Side-Chain Substitutions in a Minibinder Against Cas4

The target was the bacterial CRISPR-associated exonuclease Cas4.

Target sequence: MAEFMTMNHIPLDQYDLIDIPDLPHDPPFMLRVTDLKQYLYCPRILYYQTLLPKVRPTTFKMEEGQRQHERIIKNEQRRTLRLYGLPNGERFFNVPLYAPALHLSGEVDMVIQTETELIPVDYKNSKRVNPNHRLQLMAYGYMLAHADPKSDLTVKRGFIYLIPTRKAVEVKFTPSLQKRLENTIQLMYNMVQKQQMPPPTNQIAKCVDCEFRRFCNDVL

Starting binder sequence: DEEEEEEEKKIYQEILEKLKEQKEEVEELYKENKDSENAEYLKFLVENHKKLIKFIEKIYDRRFG

Modelled complex:
Amino acid sequence: MAEFMTMNHIPLDQYDLIDIPDLPHDPPFMLRVTDLKQYLYCPRILYYQTLLPKVRPTTFKMEEGQRQHERIIKNEQRRTLRLYGLPNGERFFNVPLYAPALHLSGEVDMVIQTETELIPVDYKNSKRVNPNHRLQLMAYGYMLAHADPKSDLTVKRGFIYLIPTRKAVEVKFTPSLQKRLENTIQLMYNMVQKQQMPPPTNQIAKCVDCEFRRFCNDVL
Amino acid sequence: DEEEEEEEKKIYQEILEKLKEQKEEVEELYKENKDSENAEYLKFLVENHKKLIKFIEKIYDRRFG
């Protein structure tokens, strides 16, 4: 427990050398990859989302987002695997995953199974791959690798498919990237479990449209 | 240990139950909409759910069977 608190103020790039401490015996909740995405965008967004009272419309629908997702899947079904540099493979869409070691769950957009590999693919509405995209994809790779440890199939890489440019970018699952994921998940658990407000994103331009902007008196 | 393994087993059982329910729902939608413009997509969803169930069942059987 004390080790988790000391890591709250260390920049993420300094965590590559820190061993992952064991998660609490019975963590109070299961994190999702969408929580990781929010944390990486700005740690305070996840902090406020977990602590503030929730009033949610039970009938709210994101119909336009669903229709874009359907179009992406239809287009992917028609593509050859040459885009990924693969001669063949079976594709699975909207694959639910769980990683017990991290108490992390999620749903990856696509998994490609070859004779030797399981390869996660994440679709992004972005022109470029950034470090946060790589970390999110590592989370899917980690969950795939730990879902079936007796499998003959290796999980060693994934792809970010960039929707606007129609290109797939390979991300290799290195030990350093895996360590960064593990450390990030631990920081997220510490933040939520201890209710300690994290530092904000250093990209202050993101704050202009942030719905929690009024709670961040120390940014402006 | 034994308690953690039983919790994991339950999570995979819940995933399989949900996938099977979703497959049945999509199968019914496909049957009701074979003549619609969405028939090809619904058929794809049925086949994808079948593949996902087999994928997860294989994991389940290896780990807990």
């Amino acid at each position: 427990m004390a080790e988790f608190m000391t890591m709250n103020h260390i920049p993420l790039d300094q965590y590559d050398l820190i061993d992952i401490p064991d998660l609490p015996h019975d963590p109070p909740f299961m994190l999702r990859v969408t929580d990781l995405k929010q944390y990486l965008y700005c740690p305070r967004i996840l902090y406020y989302q977990t602590l503030l009272p929730k009033v949610r419309p039970t009938t709210f629908k994101m119909e336009e987002g669903q229709r874009q997702h359907e179009r992406i899947i239809k287009n992917e079904q028609r593509r050859t695997l040459r885009l990924y540099g693969l001669p063949n493979g079976e594709r699975f869409f909207n694959v639910p995953l769980y990683a017990p070691a991290l108490h992390l769950s999620g749903e990856v957009d696509m998994v490609i199974q070859t004779e030797t590999e399981l390869i996660p693919v994440d679709y992004k509405n972005s022109k470029r791959v950034n470090p946060n995209h790589r970390l999110q994809l590592m989370a899917y790779g980690y969950m795939l690798a730990h879902a079936d440890p007796k499998s003959d199939l290796t999980v060693k890489r994934g792809f970010i498919y960039l929707i606007p440019t129609r290109k797939a970018v390979e991300v290799k699952f290195t030990p350093s990237l895996q360590k960064r994921l593990e450390n990030t998940i631990q920081l997220m658990y510490n933040m939520v479990q201890k209710q300690q407000m994290p530092p904000p994103t250093n990209q202050i331009a993101k704050c202009v449209d942030c719905e929690f902007r009024r709670f961040c008196n120390d940014v402006l | 240990d034994e308690e953690e393994e039983e919790e994991e087993k339950k999570i995979y059982q819940e995933i399989l139950e949900k996938l099977k329910e979703q497959k049945e729902e999509v199968e019914e939608l496909y049957k009701e909409n074979k003549d619609s413009e969405n028939a090809e997509y619904l058929k794809f969803l049925v086949e994808n759910h079948k593949k996902l169930i087999k994928f997860i069942e294989k994991i389940y059987d290896r780990r807990f069977g």

All structures and effects on binding described here were computed, not measured.

The first mutant, Lys51→Ile + Leu52→Phe, was predicted to bind far less tightly than the reference, meaning the best design so far. In the binder's second helix, Lys51 had formed a salt bridge with target Glu90 and a hydrogen bond to the Arg91 backbone, while Leu52 lay against target Phe92 and Val95. Isoleucine can form neither polar link, but the mutant could not be placed reliably, leaving the cause uncertain.

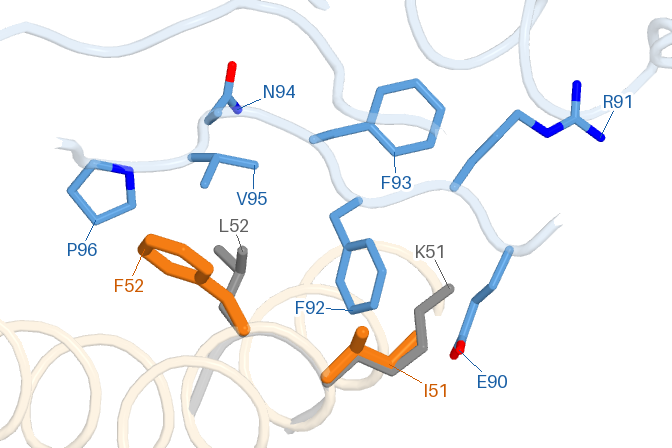
Lys51→Ile + Leu52→Phe, overlaid on the earlier pose near target Glu90, Phe92 and Val95, with old side chains gray, new ones orange and target residues blue. The close-ups each come from a single predicted structure, whose polar contacts are dashed; a bond that most other predictions lack is treated as absent in the text.

Lys18→Arg + Leu52→Ala was also a much weaker binder in the model, with no dependable pose. Binder Lys18, in the first helix, had made no lasting contact, so shortening Leu52 beside target Phe92 and Val95 was the likelier cause.

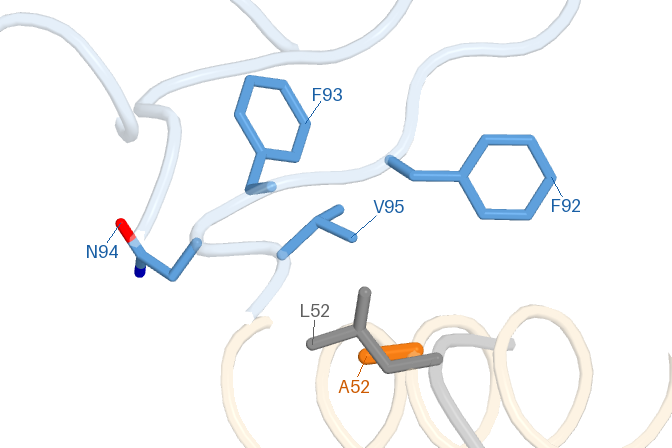
Leu52→Ala beside target Phe92, Phe93 and Val95.

Modeling suggested that Asn48→Ile + Phe55→Val + Ile59→Tyr greatly loosened binding. Binder Asn48 had hydrogen-bonded to the target's Phe93 backbone, Phe55 had covered Phe92, Val95 and Leu118, and Ile59 had touched Ala147 and Asp148. With no credible pose, the three effects could not be separated.

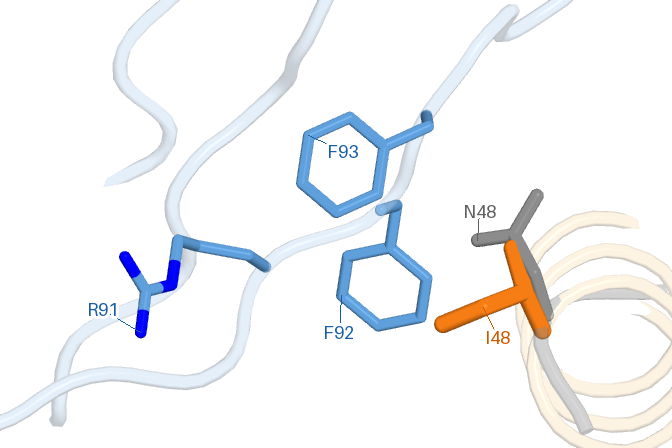
Asn48→Ile, overlaid on the earlier pose near target Arg91, Phe92 and Phe93.

Leu52→Asn gave better predicted binding than the reference. The residue exchanged its packing on target Phe92 and Val95 for a hydrogen bond to the Phe93 backbone, suggesting that this strand rewarded a polar partner more than hydrophobic cover. Binder Tyr12 and Leu19 also gained contact with target Tyr98 and Pro96, respectively, although Glu7 came near the like-charged target Asp26. This mutant became the reference.

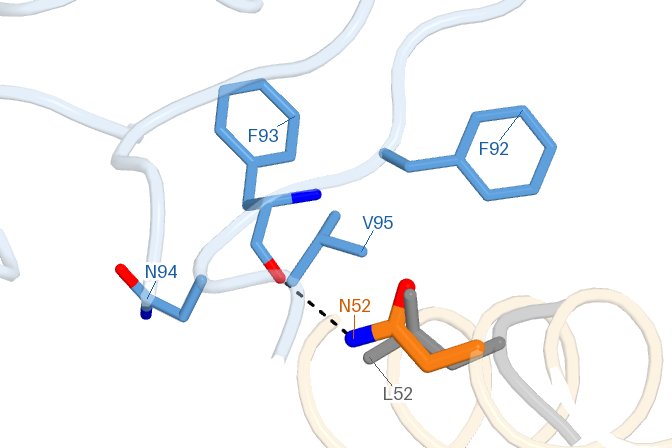
Leu52→Asn beside target Phe92, Phe93 and Val95.

Relative to the new reference, Glu8→Gln + Phe44→Glu weakened the computed association. Binder Gln8 kept the contact with target Pro100. Phe44, however, had rested on target Ile73, Gln77 and Phe93, whereas glutamate only grazed Gln77. Replacing a ring with a charge on this largely nonpolar patch probably explained the loss.

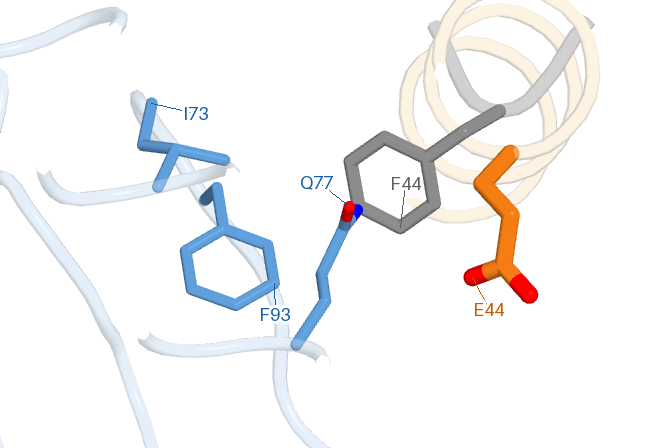
Phe44→Glu near target Ile73, Gln77 and Phe93.

For Arg62→Lys, the model expected binding to fall sharply. Lysine kept the salt bridge to target Asp148 but lost the packing and hydrogen bonds with Lys150, and binder Arg63 lost its bond to the target's His146 backbone. Conserving the charge was apparently not enough to hold this loop.

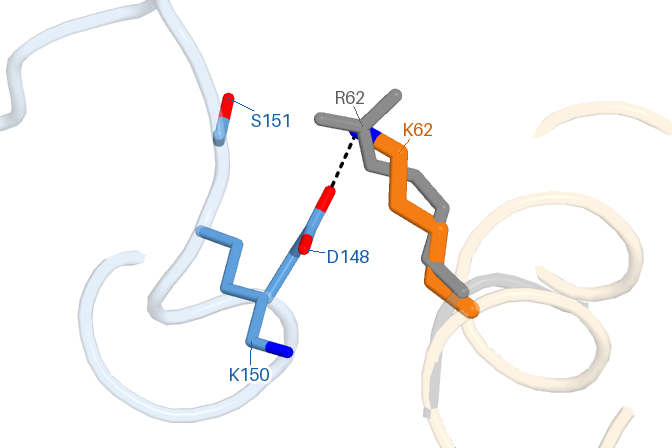
Arg62→Lys near target Asp148 and Lys150.

Tyr12→Met + Arg62→Phe was predicted to make the binder stick far less tightly, and no reliable pose emerged. Binder Tyr12 had packed against target Tyr98 and hydrogen-bonded to its backbone, while Arg62 had engaged target Asp148 and Lys150. Neither new side chain suits such polar bonding, so either could have been responsible.

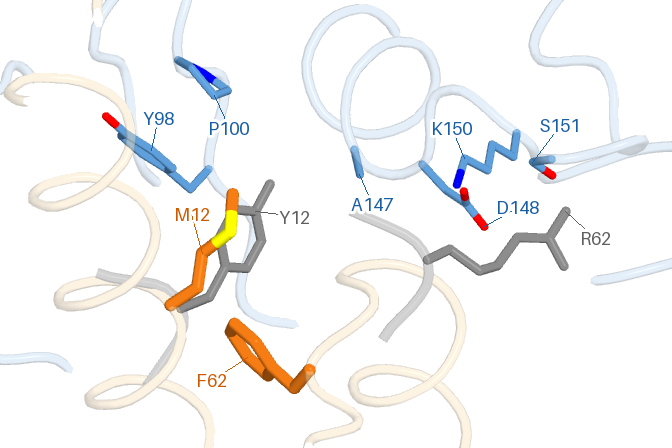
Tyr12→Met + Arg62→Phe, overlaid on the earlier pose near target Tyr98, Asp148 and Lys150.

Glu8→Tyr was a much weaker predicted binder than the reference. The ring reached target Tyr98 as well as Pro100, but the binder shifted, and its Tyr12 and Tyr41 lost their packing on target Tyr98 and Lys74, respectively. A local gain seemed to have cost contacts along both helices.

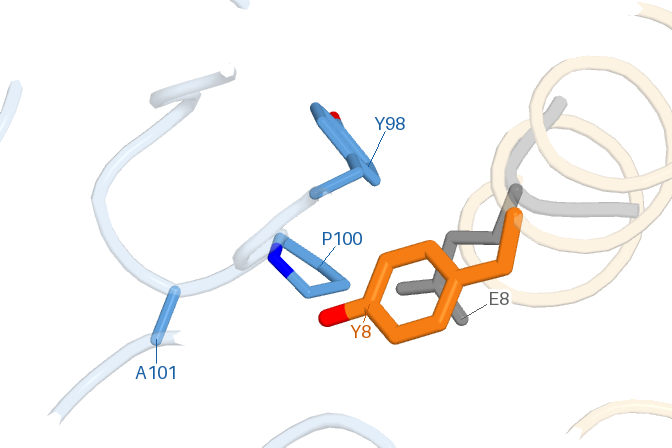
Glu8→Tyr beside target Tyr98 and Pro100.

The modeled complex indicated that Tyr12→His + Tyr41→Glu loosened binding. Binder His12 scarcely reached target Tyr98, and Glu41 had no stable contact where tyrosine had lain against target Glu70 and Lys74. Binder Arg63 also lost its bond to the target's Ala147 backbone. The loss of either tyrosine might have mattered.

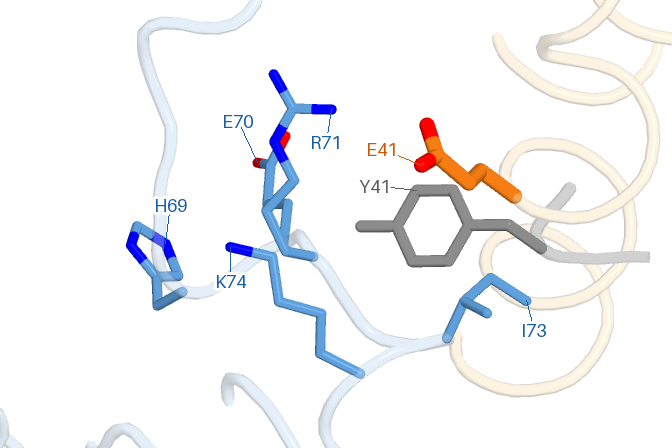
Tyr41→Glu near target Glu70, Ile73 and Lys74.

Asn38→His + Lys51→Ala came out worse than the reference in predicted binding. Binder His38 gained a hydrogen bond to target Glu70, and Tyr41 traded target Lys74 for His69. Ala51 still touched target Phe92 but could not reproduce lysine's links to Glu90 and Arg91, a loss that plausibly outweighed the new contacts.

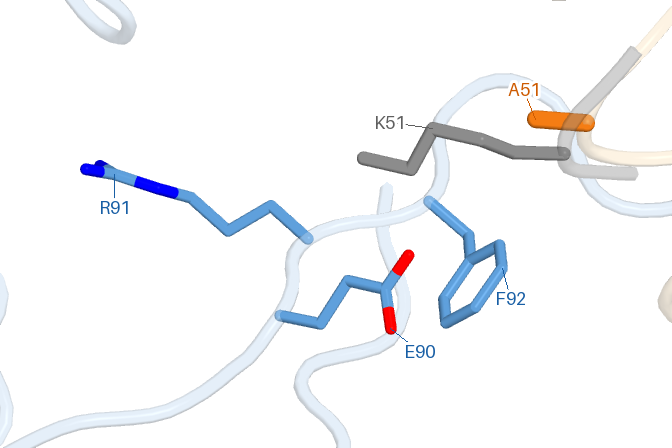
Lys51→Ala beside target Glu90, Arg91 and Phe92.

Asn48→Ile + Asn52→Phe + Arg63→Ile greatly weakened the computed association and left no trustworthy pose. Both binder asparagines had hydrogen-bonded to the target's Phe93 backbone, and Arg63 to the backbone of His146 and Ala147. Hydrophobic replacements probably left these groups without partners, though no single substitution could be blamed.

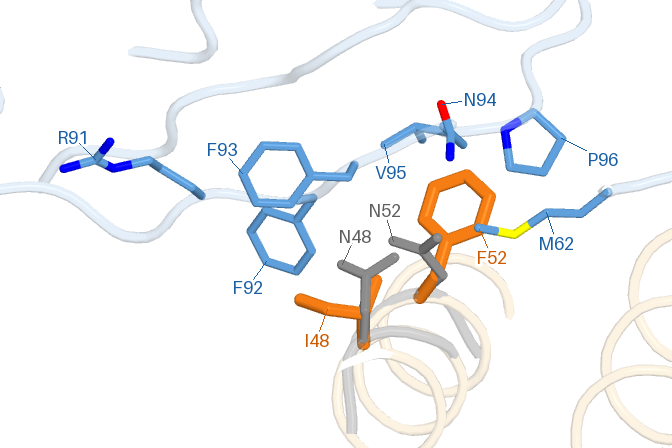
Asn48→Ile + Asn52→Phe, overlaid on the earlier pose near target Phe92, Phe93 and Val95.

For Tyr41→Phe + Arg62→Ser, binding was expected to rise. Binder Phe41 kept target Glu70 and Lys74 and added Ile73, a natural partner for a nonpolar ring. Ser62 gave up the salt bridge but hydrogen-bonded to target Asp148 and, unlike lysine earlier, still touched Lys150. Binder Phe55 also gained target Leu144. Their separate contributions were unknown, but both substitutions passed into the reference.

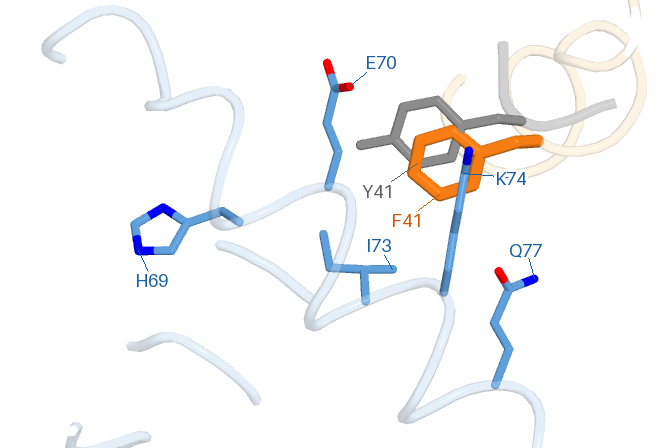
Tyr41→Phe beside target Glu70, Ile73 and Lys74.

Glu8→Met + Lys51→Val + Ile59→Met made the binder hold far less tightly in the model, with no convincing pose. Binder Glu8 had touched target Pro100, and Ile59 target Ala147. Valine could not supply the links from Lys51 to target Glu90 and Arg91. Every replacement of this lysine had fared poorly, although none was tested alone.

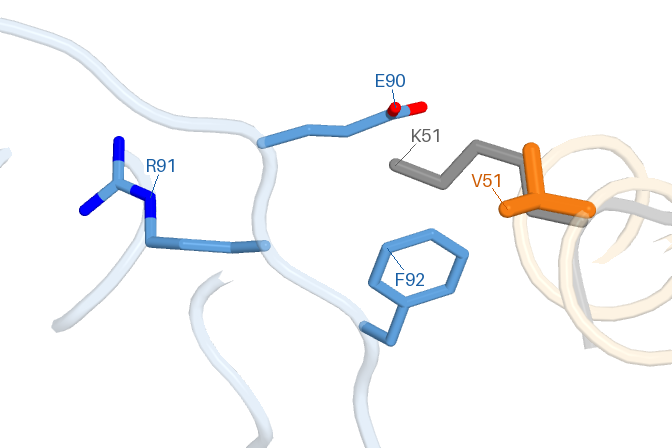
Lys51→Val, overlaid on the earlier pose near target Glu90, Arg91 and Phe92.

Ile11→Val + Ile15→Met + Asn38→Glu was predicted to be a stronger binder than the reference. In the first helix, Val11 preserved the contacts with target Met30 and Tyr98, while the longer, flexible Met15 extended from target Pro96 to Leu97 and Tyr98. Binder Glu38 lost the hydrogen bond asparagine had made to target Lys74. The broader packing of methionine was a plausible source of the gain, and all three substitutions were carried forward.

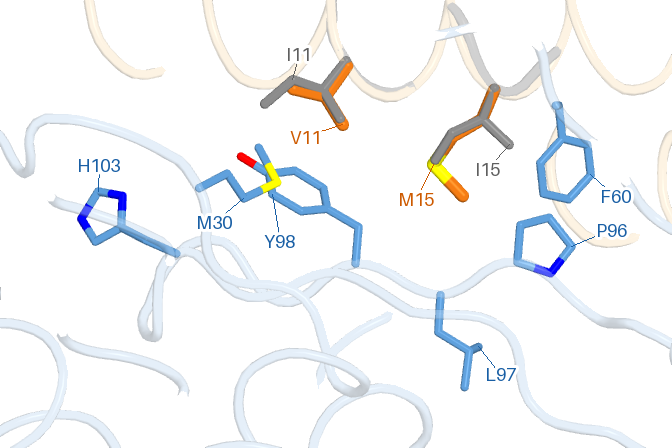
Ile11→Val + Ile15→Met near target Met30, Pro96, Leu97 and Tyr98.

The model suggested that Glu7→Arg left binding essentially unchanged. Binder Glu7 had made no persistent contact, whereas arginine formed a salt bridge with target Asp26. The cost of shedding water may have offset the attraction, and the reference was retained.

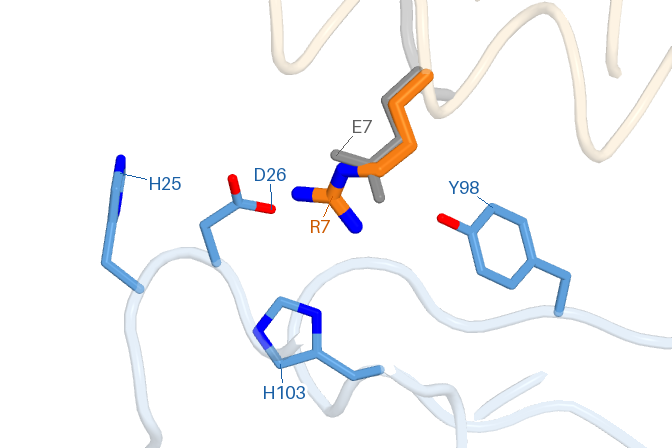
Glu7→Arg near target Asp26.

The best design therefore carried Ile11→Val + Ile15→Met + Asn38→Glu + Tyr41→Phe + Leu52→Asn + Arg62→Ser. It was predicted to bind far better than the starting design, through a confidently modeled interface.

Final binder sequence: DEEEEEEEKKVYQEMLEKLKEQKEEVEELYKENKDSEEAEFLKFLVENHKKNIKFIEKIYDSRFG

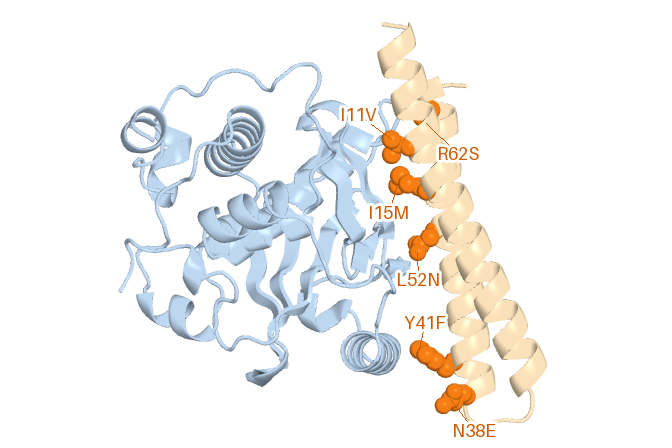
The final complex, with the target pale blue, the binder pale orange and side chains that differ from the start as orange spheres.

Overall, the predictions favored polar partners for the target strand spanning Glu90 to Phe93: asparagine at binder positions 48 and 52, and lysine at 51. Around these, they favored nonpolar packing, with binder Phe41 and Phe44 over target Ile73, Phe55 against Val95, Leu118 and Leu144, and Val11, Tyr12 and Met15 along target Pro96 to Tyr98. The target's His146 to Lys150 segment was served by binder Ile59 and by hydrogen bonds from Ser62 and Arg63. The clearest choices to avoid were tyrosine at binder position 8 and lysine at 62. On evidence from combined substitutions only, the predictions also disfavored glutamate at 41 or 44 and hydrophobic residues in place of Asn48, Lys51 or Asn52.